# Side-chain replacements in a minibinder against a DUF1993 protein

The surface covered by the binder lay on a DUF1993 domain-containing protein from Alteromonas sediminis. It combined a helical face, an adjoining proline-rich loop, and strands bearing aromatic and aliphatic side chains, so that it was largely nonpolar, with scattered polar and charged groups. The structures and binding effects described here were predicted by models and are not experimental findings.

Target sequence: MHRLILVNYWNKECWTLLTLFELTVPNYLRVINATIKVMEKGAEYLQGKGVDLDEIVTMQLADDMQPFSFQVTIVYHQAVNGMKGLLEGEFSPPQPVEKMSYSELIDYLKTGVTELSGFSEGQINARSNQPMYFKYADKSIPFTTENFVLAFTYPNLYFHATTIYDMLRMKGVPLGKPDFMGRLPIGLPE

Starting sequence of the 86-residue binder: MSEEEAARDFSRQMARRLAAKLAAVPLDSDDDEAVEDIAFEFMQLAMYTQEMGVPSGLSDETVDRIFDLFERYLERKARRRRRRRR

Here is the predicted structure of the unmutated complex.
Amino acid sequence: MHRLILVNYWNKECWTLLTLFELTVPNYLRVINATIKVMEKGAEYLQGKGVDLDEIVTMQLADDMQPFSFQVTIVYHQAVNGMKGLLEGEFSPPQPVEKMSYSELIDYLKTGVTELSGFSEGQINARSNQPMYFKYADKSIPFTTENFVLAFTYPNLYFHATTIYDMLRMKGVPLGKPDFMGRLPIGLPE
Amino acid sequence: MSEEEAARDFSRQMARRLAAKLAAVPLDSDDDEAVEDIAFEFMQLAMYTQEMGVPSGLSDETVDRIFDLFERYLERKARRRRRRRR
């Protein structure tokens, strides 16, 4: 369902509010695509320096933080399974994933791009302002769809994407803020 | 230490931190930020342990208490919304 601006008499030419689709899929795609490019740049640079990428896959920023591979799989989970959960009304913790090499992690994110591109805009927009539950066994924590996206999915997505960027940056990969930001949606609607 | 044993150790550490936060919050607390923090920490633990295929490190009693806090929190928010509408 599209969110319509309830324009008053004096402001008939306002832009429409963002739809739930516009808040999710294109933005999730921007983050994942930027993360893929960051990781591809990382692989090229580190291999050129003779670094074993298996060591990158298992590296941790701190002893009590998850490894690089977990950061990547959570980016996938937050985006792809977050959209599935938005459509179904329930988001669950991720299922275990098999151990992956650095290149397999890139391919994993690329499958996420394909999956995100396949979600129906109409089905997403029909979920606007609907219940969405974080599920754990027979228990649940309730959100609205928009609150889950803005307060749970986005912070987690950016946190883990930033962690990936920072891990590679600390290893000397010549990354800058533009690599993390990706393609900015510059411009105004027609 | 194997990857599975390391994941179990991390999950136990996370569970201990969560249990300490829970112990500091009475069931009848009106400290919404503390309950929201517990909710977030619980979701993080659940995310990690499910992905890694390891136990959460939380007893059923602890999980039940966490959700008792959530239910009371939701009731307080609902009561506040009804009062605002009047």
């Amino acid at each position: 369902m599209h969110r319509l601006i309830l324009v008053n008499y004096w402001n008939k030419e306002c832009w429409t509010l963002l739809t739930l689709f516009e808040l999710t899929v294109p933005n999730y795609l921007r983050v994942i695509n930027a993360t893929i490019k960051v990781m591809e740049k990382g692989a090229e640079y580190l291999q050129g320096k003779g670094v074993d990428l298996d060591e990158i896959v298992t590296m941790q920023l701190a002893d009590d933080m998850q490894p690089f591979s977990f950061q990547v799989t959570i980016v996938y989970h937050q985006a792809v399974n977050g959209m599935k959960g938005l459509l179904e009304g329930e988001f669950s913790p991720p299922q275990p994933v098999e151990k992956m090499s650095y290149s397999e992690l890139i391919d994993y994110l690329k499958t996420g791009v394909t999956e995100l591109s396949g979600f129906s805009e109409g089905q997403i927009n029909a979920r606007s302002n609907q219940p969405m539950y974080f599920k754990y066994a027979d228990k649940s924590i309730p959100f609205t769809t928009e609150n889950f996206v803005l307060a749970f999915t986005y912070p987690n997505l950016y946190f883990h994407a930033t962690t990936i960027y920072d891990m590679l940056r600390m290893k000397g990969v010549p990354l800058g803020k533009p690599d993390f930001m990706g393609r900015l949606p510059i411009g105004l609607p027609e | 230490m194997s990857e599975e044993e390391a994941a179990r150790d991390f999950s136990r550490q996370m569970a201990r931190r969560l249990a300490a936060k829970l112990a500091a919050v009475p069931l009848d607390s009106d400290d919404d930020e503390a309950v929201e923090d517990i909710a977030f920490e619980f979701m993080q633990l659940a995310m990690y342990t499910q992905e890694m295929g390891v136990p959460s490190g939380l007893s059923d009693e602890t999980v039940d208490r966490i959700f008792d806090l959530f239910e009371r929190y939701l009731e307080r928010k609902a009561r506040r919304r009804r009062r605002r509408r009047r």

In the starting model, the binder's second helix reached across the target's helical face, loop and strands. Its third helix lay along the strand running from target Lys139 to Pro142, and its first helix made peripheral contacts. Each step modified the reference, meaning the best design up to that point, and was judged against it.

## 1. Met47 to Ile and Gln50 to Phe

Due to the replacements Met47 to Ile and Gln50 to Phe, the predicted interaction was undermined. From the second helix, Met47 had reached target His77, Phe91, Pro93, Pro94 and Phe134. Of these, the shorter, branched isoleucine kept only Phe134, although it also met Phe152. Phe50 added target Pro94 to the glutamine's contact with Pro93. Elsewhere, binder Glu3 lost its salt bridge to target Lys99 and binder Glu51 its hydrogen bond to target Thr73, while binder Ser56 gained a hydrogen bond to target Tyr136.

The loss of methionine's reach was a plausible cause, but the two replacements were not separated. Neither was retained.

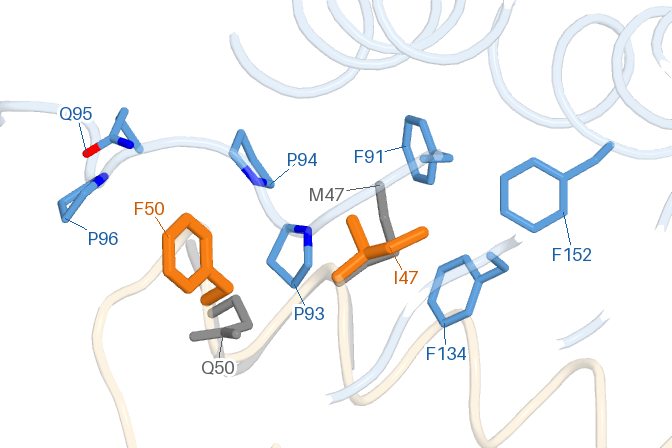
Met47 to Ile and Gln50 to Phe beside target Phe91, Pro93, Pro94, Phe134 and Phe152, with old side chains in gray, new ones in orange and target residues in blue. Here and below, any dashes link polar atoms that lie close in one sampled model; some don't hold up in repeat predictions, and the text doesn't count them.

## 2. Gln50 to Gly and Glu51 to Trp

Replacing Gln50 with Gly and Glu51 with Trp made predicted binding much stronger. Glu51, in the second helix, had lain against target Phe70, Pro94 and Val97 and hydrogen-bonded to Thr73. Tryptophan preserved a hydrogen bond to Thr73, rested against Phe70, Thr73 and Pro94, and formed a backbone-to-backbone hydrogen bond with Pro94. Gly50 only grazed the target loop from Pro93 to Pro96, and binder Tyr48 lost contact with target Phe70.

An indole probably suited these nonpolar surroundings better than a carboxylate, and glycine may have let the loop approach, although their shares could not be distinguished. The double variant became the reference.

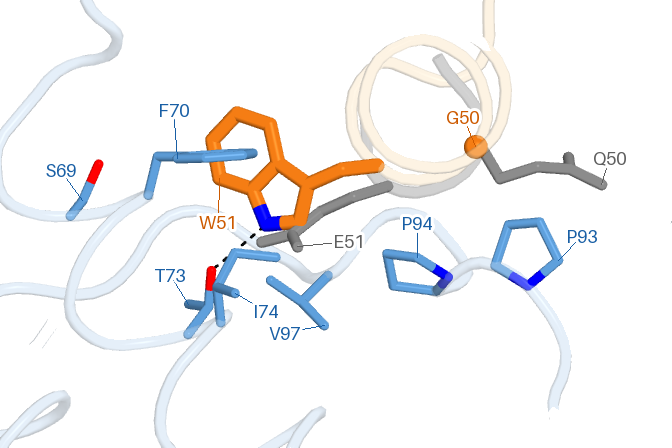
Glu51 to Trp and Gln50 to Gly, with target Phe70, Thr73, Pro93, Pro94 and Val97.

## 3. Ala7 to Ser

Following the replacement of Ala7 with Ser, predicted binding to the target was reduced. Neither residue at this first-helix position made a persistent contact with the target, so the interface offered no explanation. Serine's lower helix propensity might have contributed. Alanine was kept.

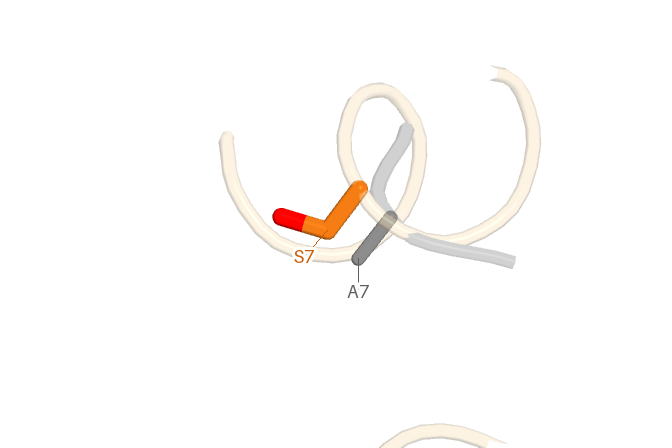
Ala7 to Ser, with no target residue near enough to be drawn.

## 4. Phe67 to Lys

When the binder underwent the replacement Phe67 to Lys, its complex was predicted to form far less readily. In the third helix, Phe67 had covered target Lys139, Ser140 and Ile141. The lysine variant could not be placed on the target with confidence, so its contacts were unknown. Removing a flat, nonpolar ring and introducing a positive charge near target Lys139 could both have been costly. The replacement was discarded.

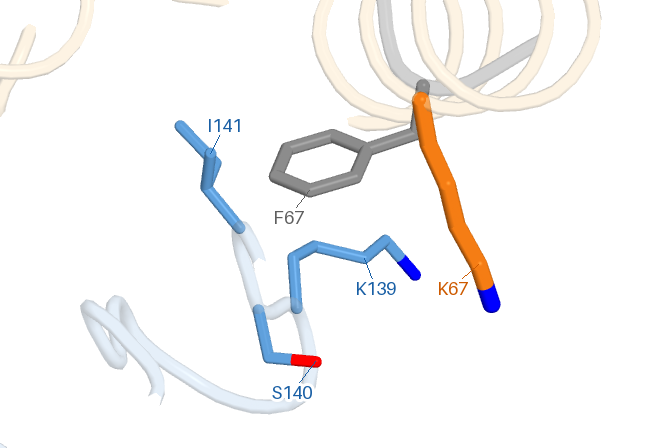
Phe67 to Lys, with target Lys139, Ser140 and Ile141.

## 5. Leu74 to Trp

Carrying Trp in place of Leu74, the binder was predicted to bind much like the reference. Leucine, farther along the third helix, had touched target Pro142, and tryptophan did the same. The larger ring found no additional partner, as might be expected at the edge of an interface. Leucine remained.

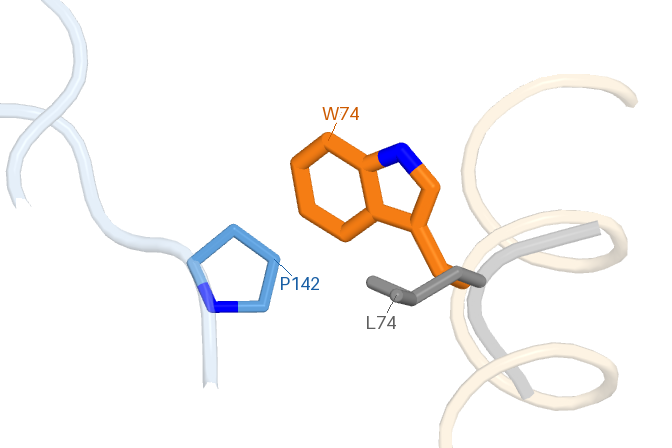
Leu74 to Trp beside target Pro142.

## 6. Phe10 to Leu and Ala46 to Leu

Owing to the replacements Phe10 to Leu and Ala46 to Leu, the modelled interaction was weakened. Position 10, in the first helix, stayed against target Asp64, and position 46, in the second, stayed against target Phe134 and Tyr136. The unchanged partners did not account for the decline. Leucine may have crowded a space suited to alanine, or the binder may have missed the ring of Phe10. Both replacements were dropped.

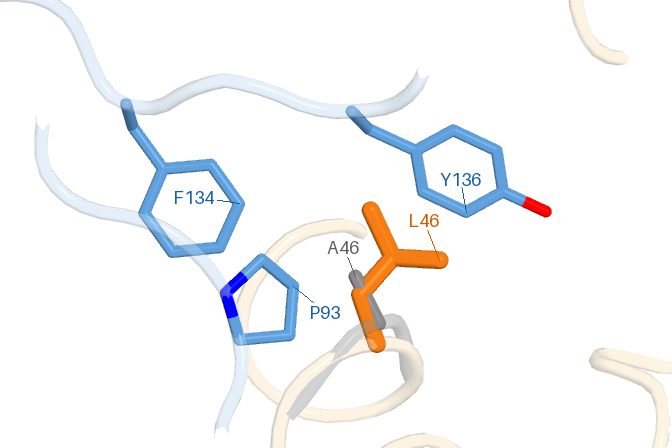
Ala46 to Leu, with target Pro93, Phe134 and Tyr136.

## 7. Leu74 to Phe

Exchanging Leu74 for Phe made predicted binding essentially no different. Like leucine and tryptophan, phenylalanine met only target Pro142. The position thus appeared to accept nonpolar side chains of various sizes without rewarding extra bulk, and the reference stood.

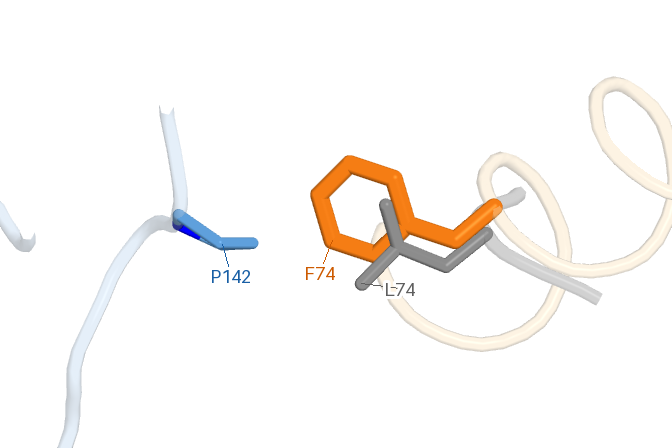
Leu74 to Phe beside target Pro142.

## 8. Met47 to Glu and Trp51 to Tyr

Following the replacements Met47 to Glu and Trp51 to Tyr, computed binding was about the same. Glutamate gave up the methionine's contacts with target Phe91 and Pro93, but hydrogen-bonded to His77 and Gln78 and lay against Pro94, Phe134 and Phe152. Tyrosine kept the tryptophan's contact with target Phe70 and its hydrogen bonds to Thr73 and the Pro94 backbone, while its packing shifted from Pro94 to Val97.

Polar partners may have offset the cost of placing a charge among these rings, and position 51 remained aromatic. A gain at one position could also have masked a loss at the other. The pair was not carried forward.

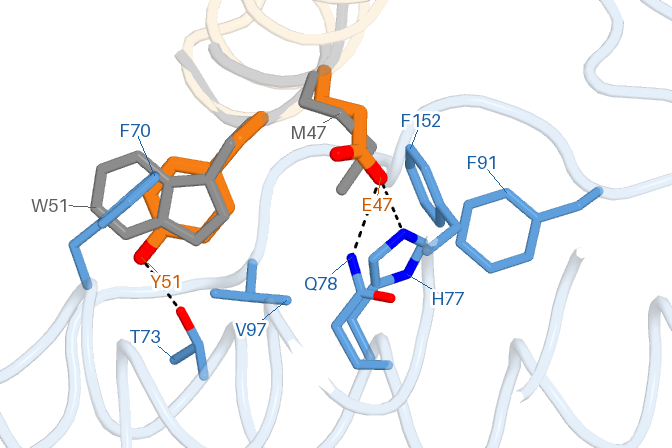
Trp51 to Tyr and Met47 to Glu, with target Phe70, Thr73, His77, Gln78, Val97 and Phe152.

## 9. Met52 to Leu

With Met52 replaced by Leu, the complex was expected to form about as readily as before. This second-helix methionine had only brushed target Gln66 and Pro96, and leucine made no lasting contact. Binder Glu3 gained a hydrogen bond to target Thr58, and binder Met47 reached target Ile74. Meanwhile, binder Trp51 lost its packing against target Thr73 and Pro94 and its backbone hydrogen bond. These shifts either balanced or mattered little, and methionine was retained.

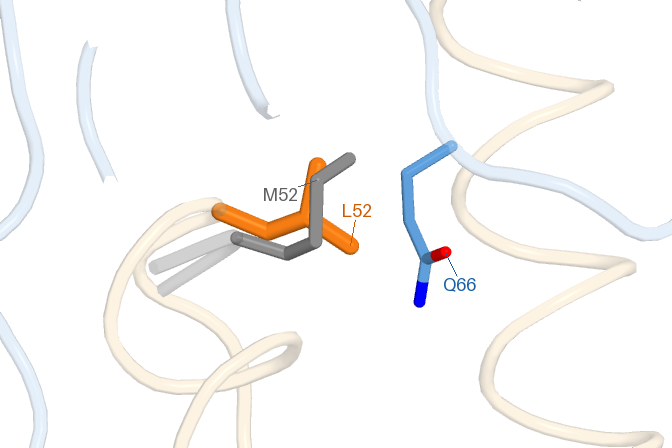
Met52 to Leu near target Gln66.

## 10. Phe67 to Met

Carrying Met in place of Phe67, the binder was predicted to bind worse than the reference. Methionine still touched target Lys139 but no longer met Ser140 or Ile141. Nonpolar character alone was apparently insufficient, since a flexible chain did not cover the strand as the ring had. The replacement was rejected.

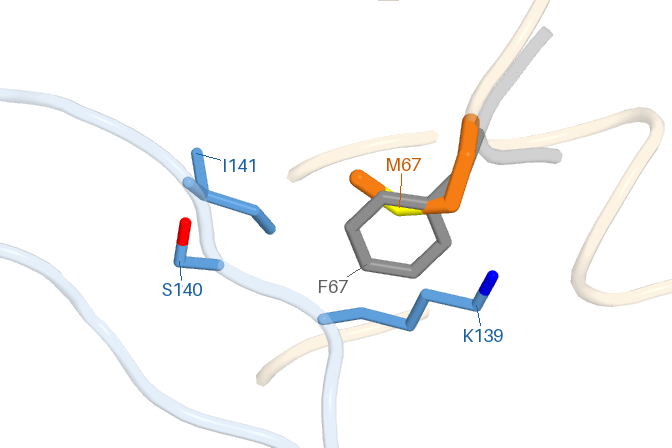
Phe67 to Met, with target Lys139, Ser140 and Ile141.

## 11. Phe67 to Val and Phe70 to Leu

Due to the binder replacements Phe67 to Val and Phe70 to Leu, the predicted interaction was impaired. Valine, like methionine, retained only target Lys139. One helical turn away, Leu70 preserved the phenylalanine's contact with target Ile141. The lost coverage pointed to position 67, although a contribution from position 70 could not be excluded. Both phenylalanines stayed.

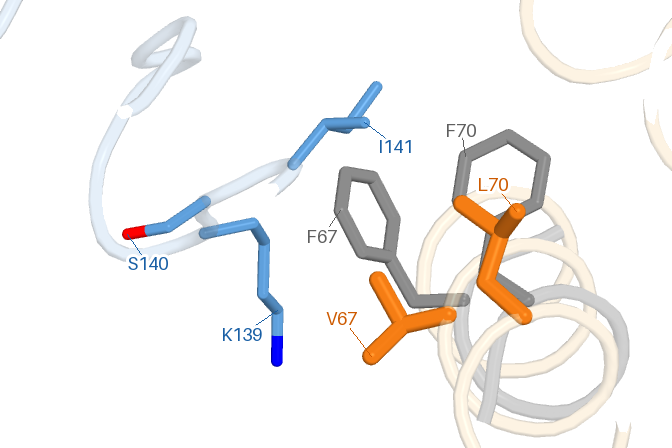
Binder Phe67 to Val and Phe70 to Leu, with target Lys139, Ser140 and Ile141.

## 12. Phe70 to Met

Changing binder Phe70 to Met left predicted binding about as strong as before. Methionine took over the contact with target Ile141. The exchange that had been costly at position 67 was therefore tolerated here, suggesting that this contact needed nonpolar surface but no ring. The reference was unchanged.

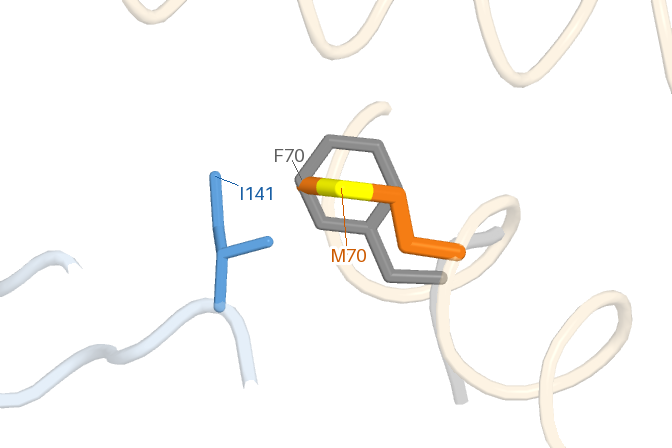
Binder Phe70 to Met beside target Ile141.

## 13. Phe67 to Trp

After Phe67 was replaced with Trp, modelled binding was greatly reduced. Tryptophan touched the same target residues, Lys139, Ser140 and Ile141, so no lost contact explained the result. The larger indole may have fitted poorly between helix and strand. Together with the lysine, methionine and valine variants, this suggested a preference for the particular size and shape of phenylalanine, which was kept.

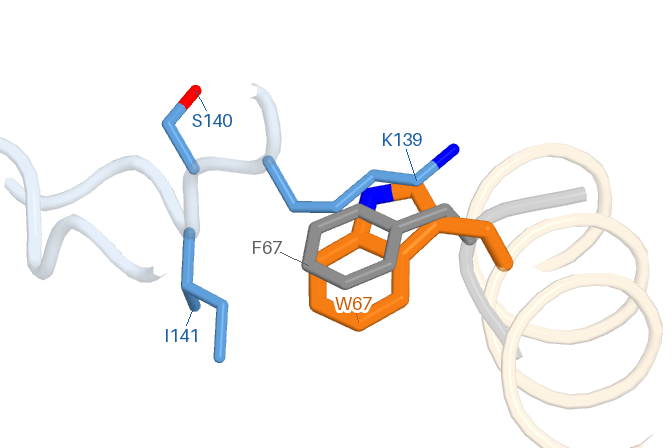
Phe67 to Trp, with target Lys139, Ser140 and Ile141.

## 14. Ala39 to Tyr

When Ala39 was changed to Tyr, the complex was predicted to form much less readily. Alanine, in the second helix, had made only marginal contact with target Ile141, and tyrosine made no steady contact at all. So small a loss hardly explained so large an effect. The bulky ring may instead have disturbed the packing of the binder's own helices. The replacement was not adopted.

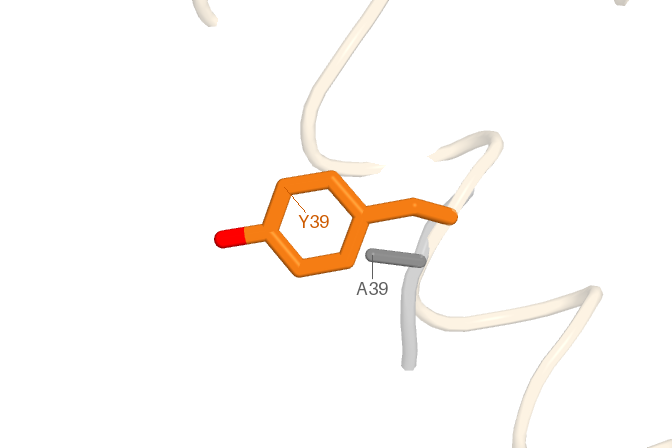
Ala39 to Tyr, with no target residue close enough to be shown.

## 15. Tyr48 to Val

Carrying Val in place of Tyr48, the binder was predicted to bind better than the reference. This second-helix tyrosine had rested against target Gln66, whereas valine met both Gln66 and Phe70. Binder Trp51 gained contact with target Pro67, but lost its packing against Thr73 and Pro94 and its backbone hydrogen bond, keeping the hydrogen bond to Thr73. The compact side chain may have let the helix settle more closely against target Phe70. This variant became the reference.

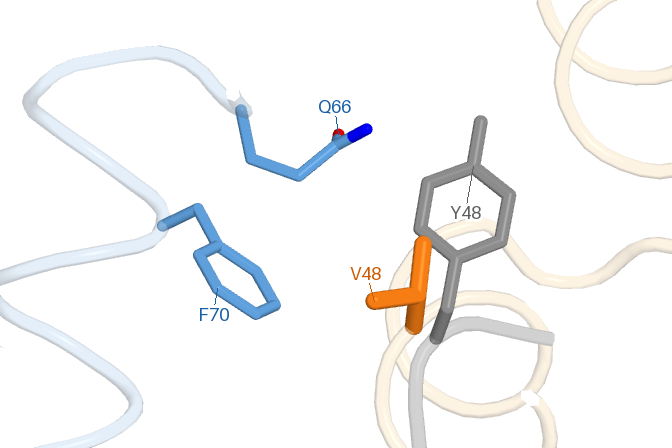
Tyr48 to Val, with target Gln66 and Phe70.

## The final design and the preferences of the target

The best design combined Tyr48 to Val, Gln50 to Gly and Glu51 to Trp. It was predicted to bind far better than the starting design, and its interface was modelled with confidence.

Final sequence: MSEEEAARDFSRQMARRLAAKLAAVPLDSDDDEAVEDIAFEFMQLAMVTGWMGVPSGLSDETVDRIFDLFERYLERKARRRRRRRR

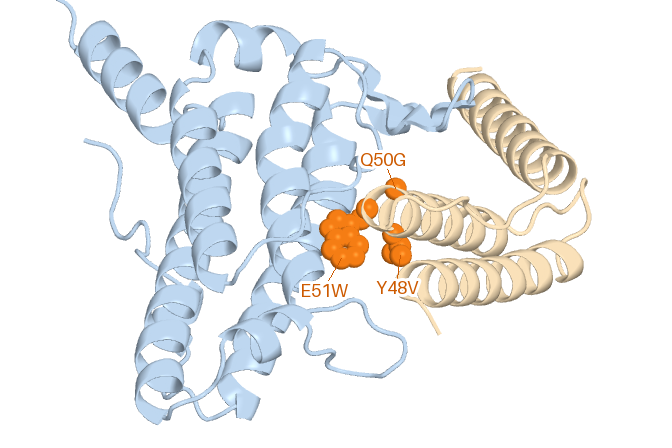
The final complex, with the target in pale blue, the binder in pale orange and side chains that differ from the start as orange spheres.

The predictions favored a mainly nonpolar second helix. A compact valine at binder position 48 suited target Gln66 and Phe70. Tryptophan at 51, introduced together with glycine at 50, lay against target Phe70 and hydrogen-bonded to Thr73, while its backbone bond to Pro94 appeared dispensable. Position 47 was served by a long, unbranched methionine, although glutamate with hydrogen-bonding partners was tolerated alongside Tyr51. Binder Phe42 and Met43 covered the target's aromatic strand residues, and binder Glu3 and Asp64 formed salt bridges with target Lys99 and Lys139, but none of these was varied.

On the third helix, the predictions favored phenylalanine specifically at position 67, over target Lys139 to Ile141, whereas binder positions 70 and 74 accepted other nonpolar side chains without gain. They disfavored any tested departure from Phe67, a bulky tyrosine at 39 and serine at 7, as well as the pairings of Ile47 with Phe50 and Leu10 with Leu46.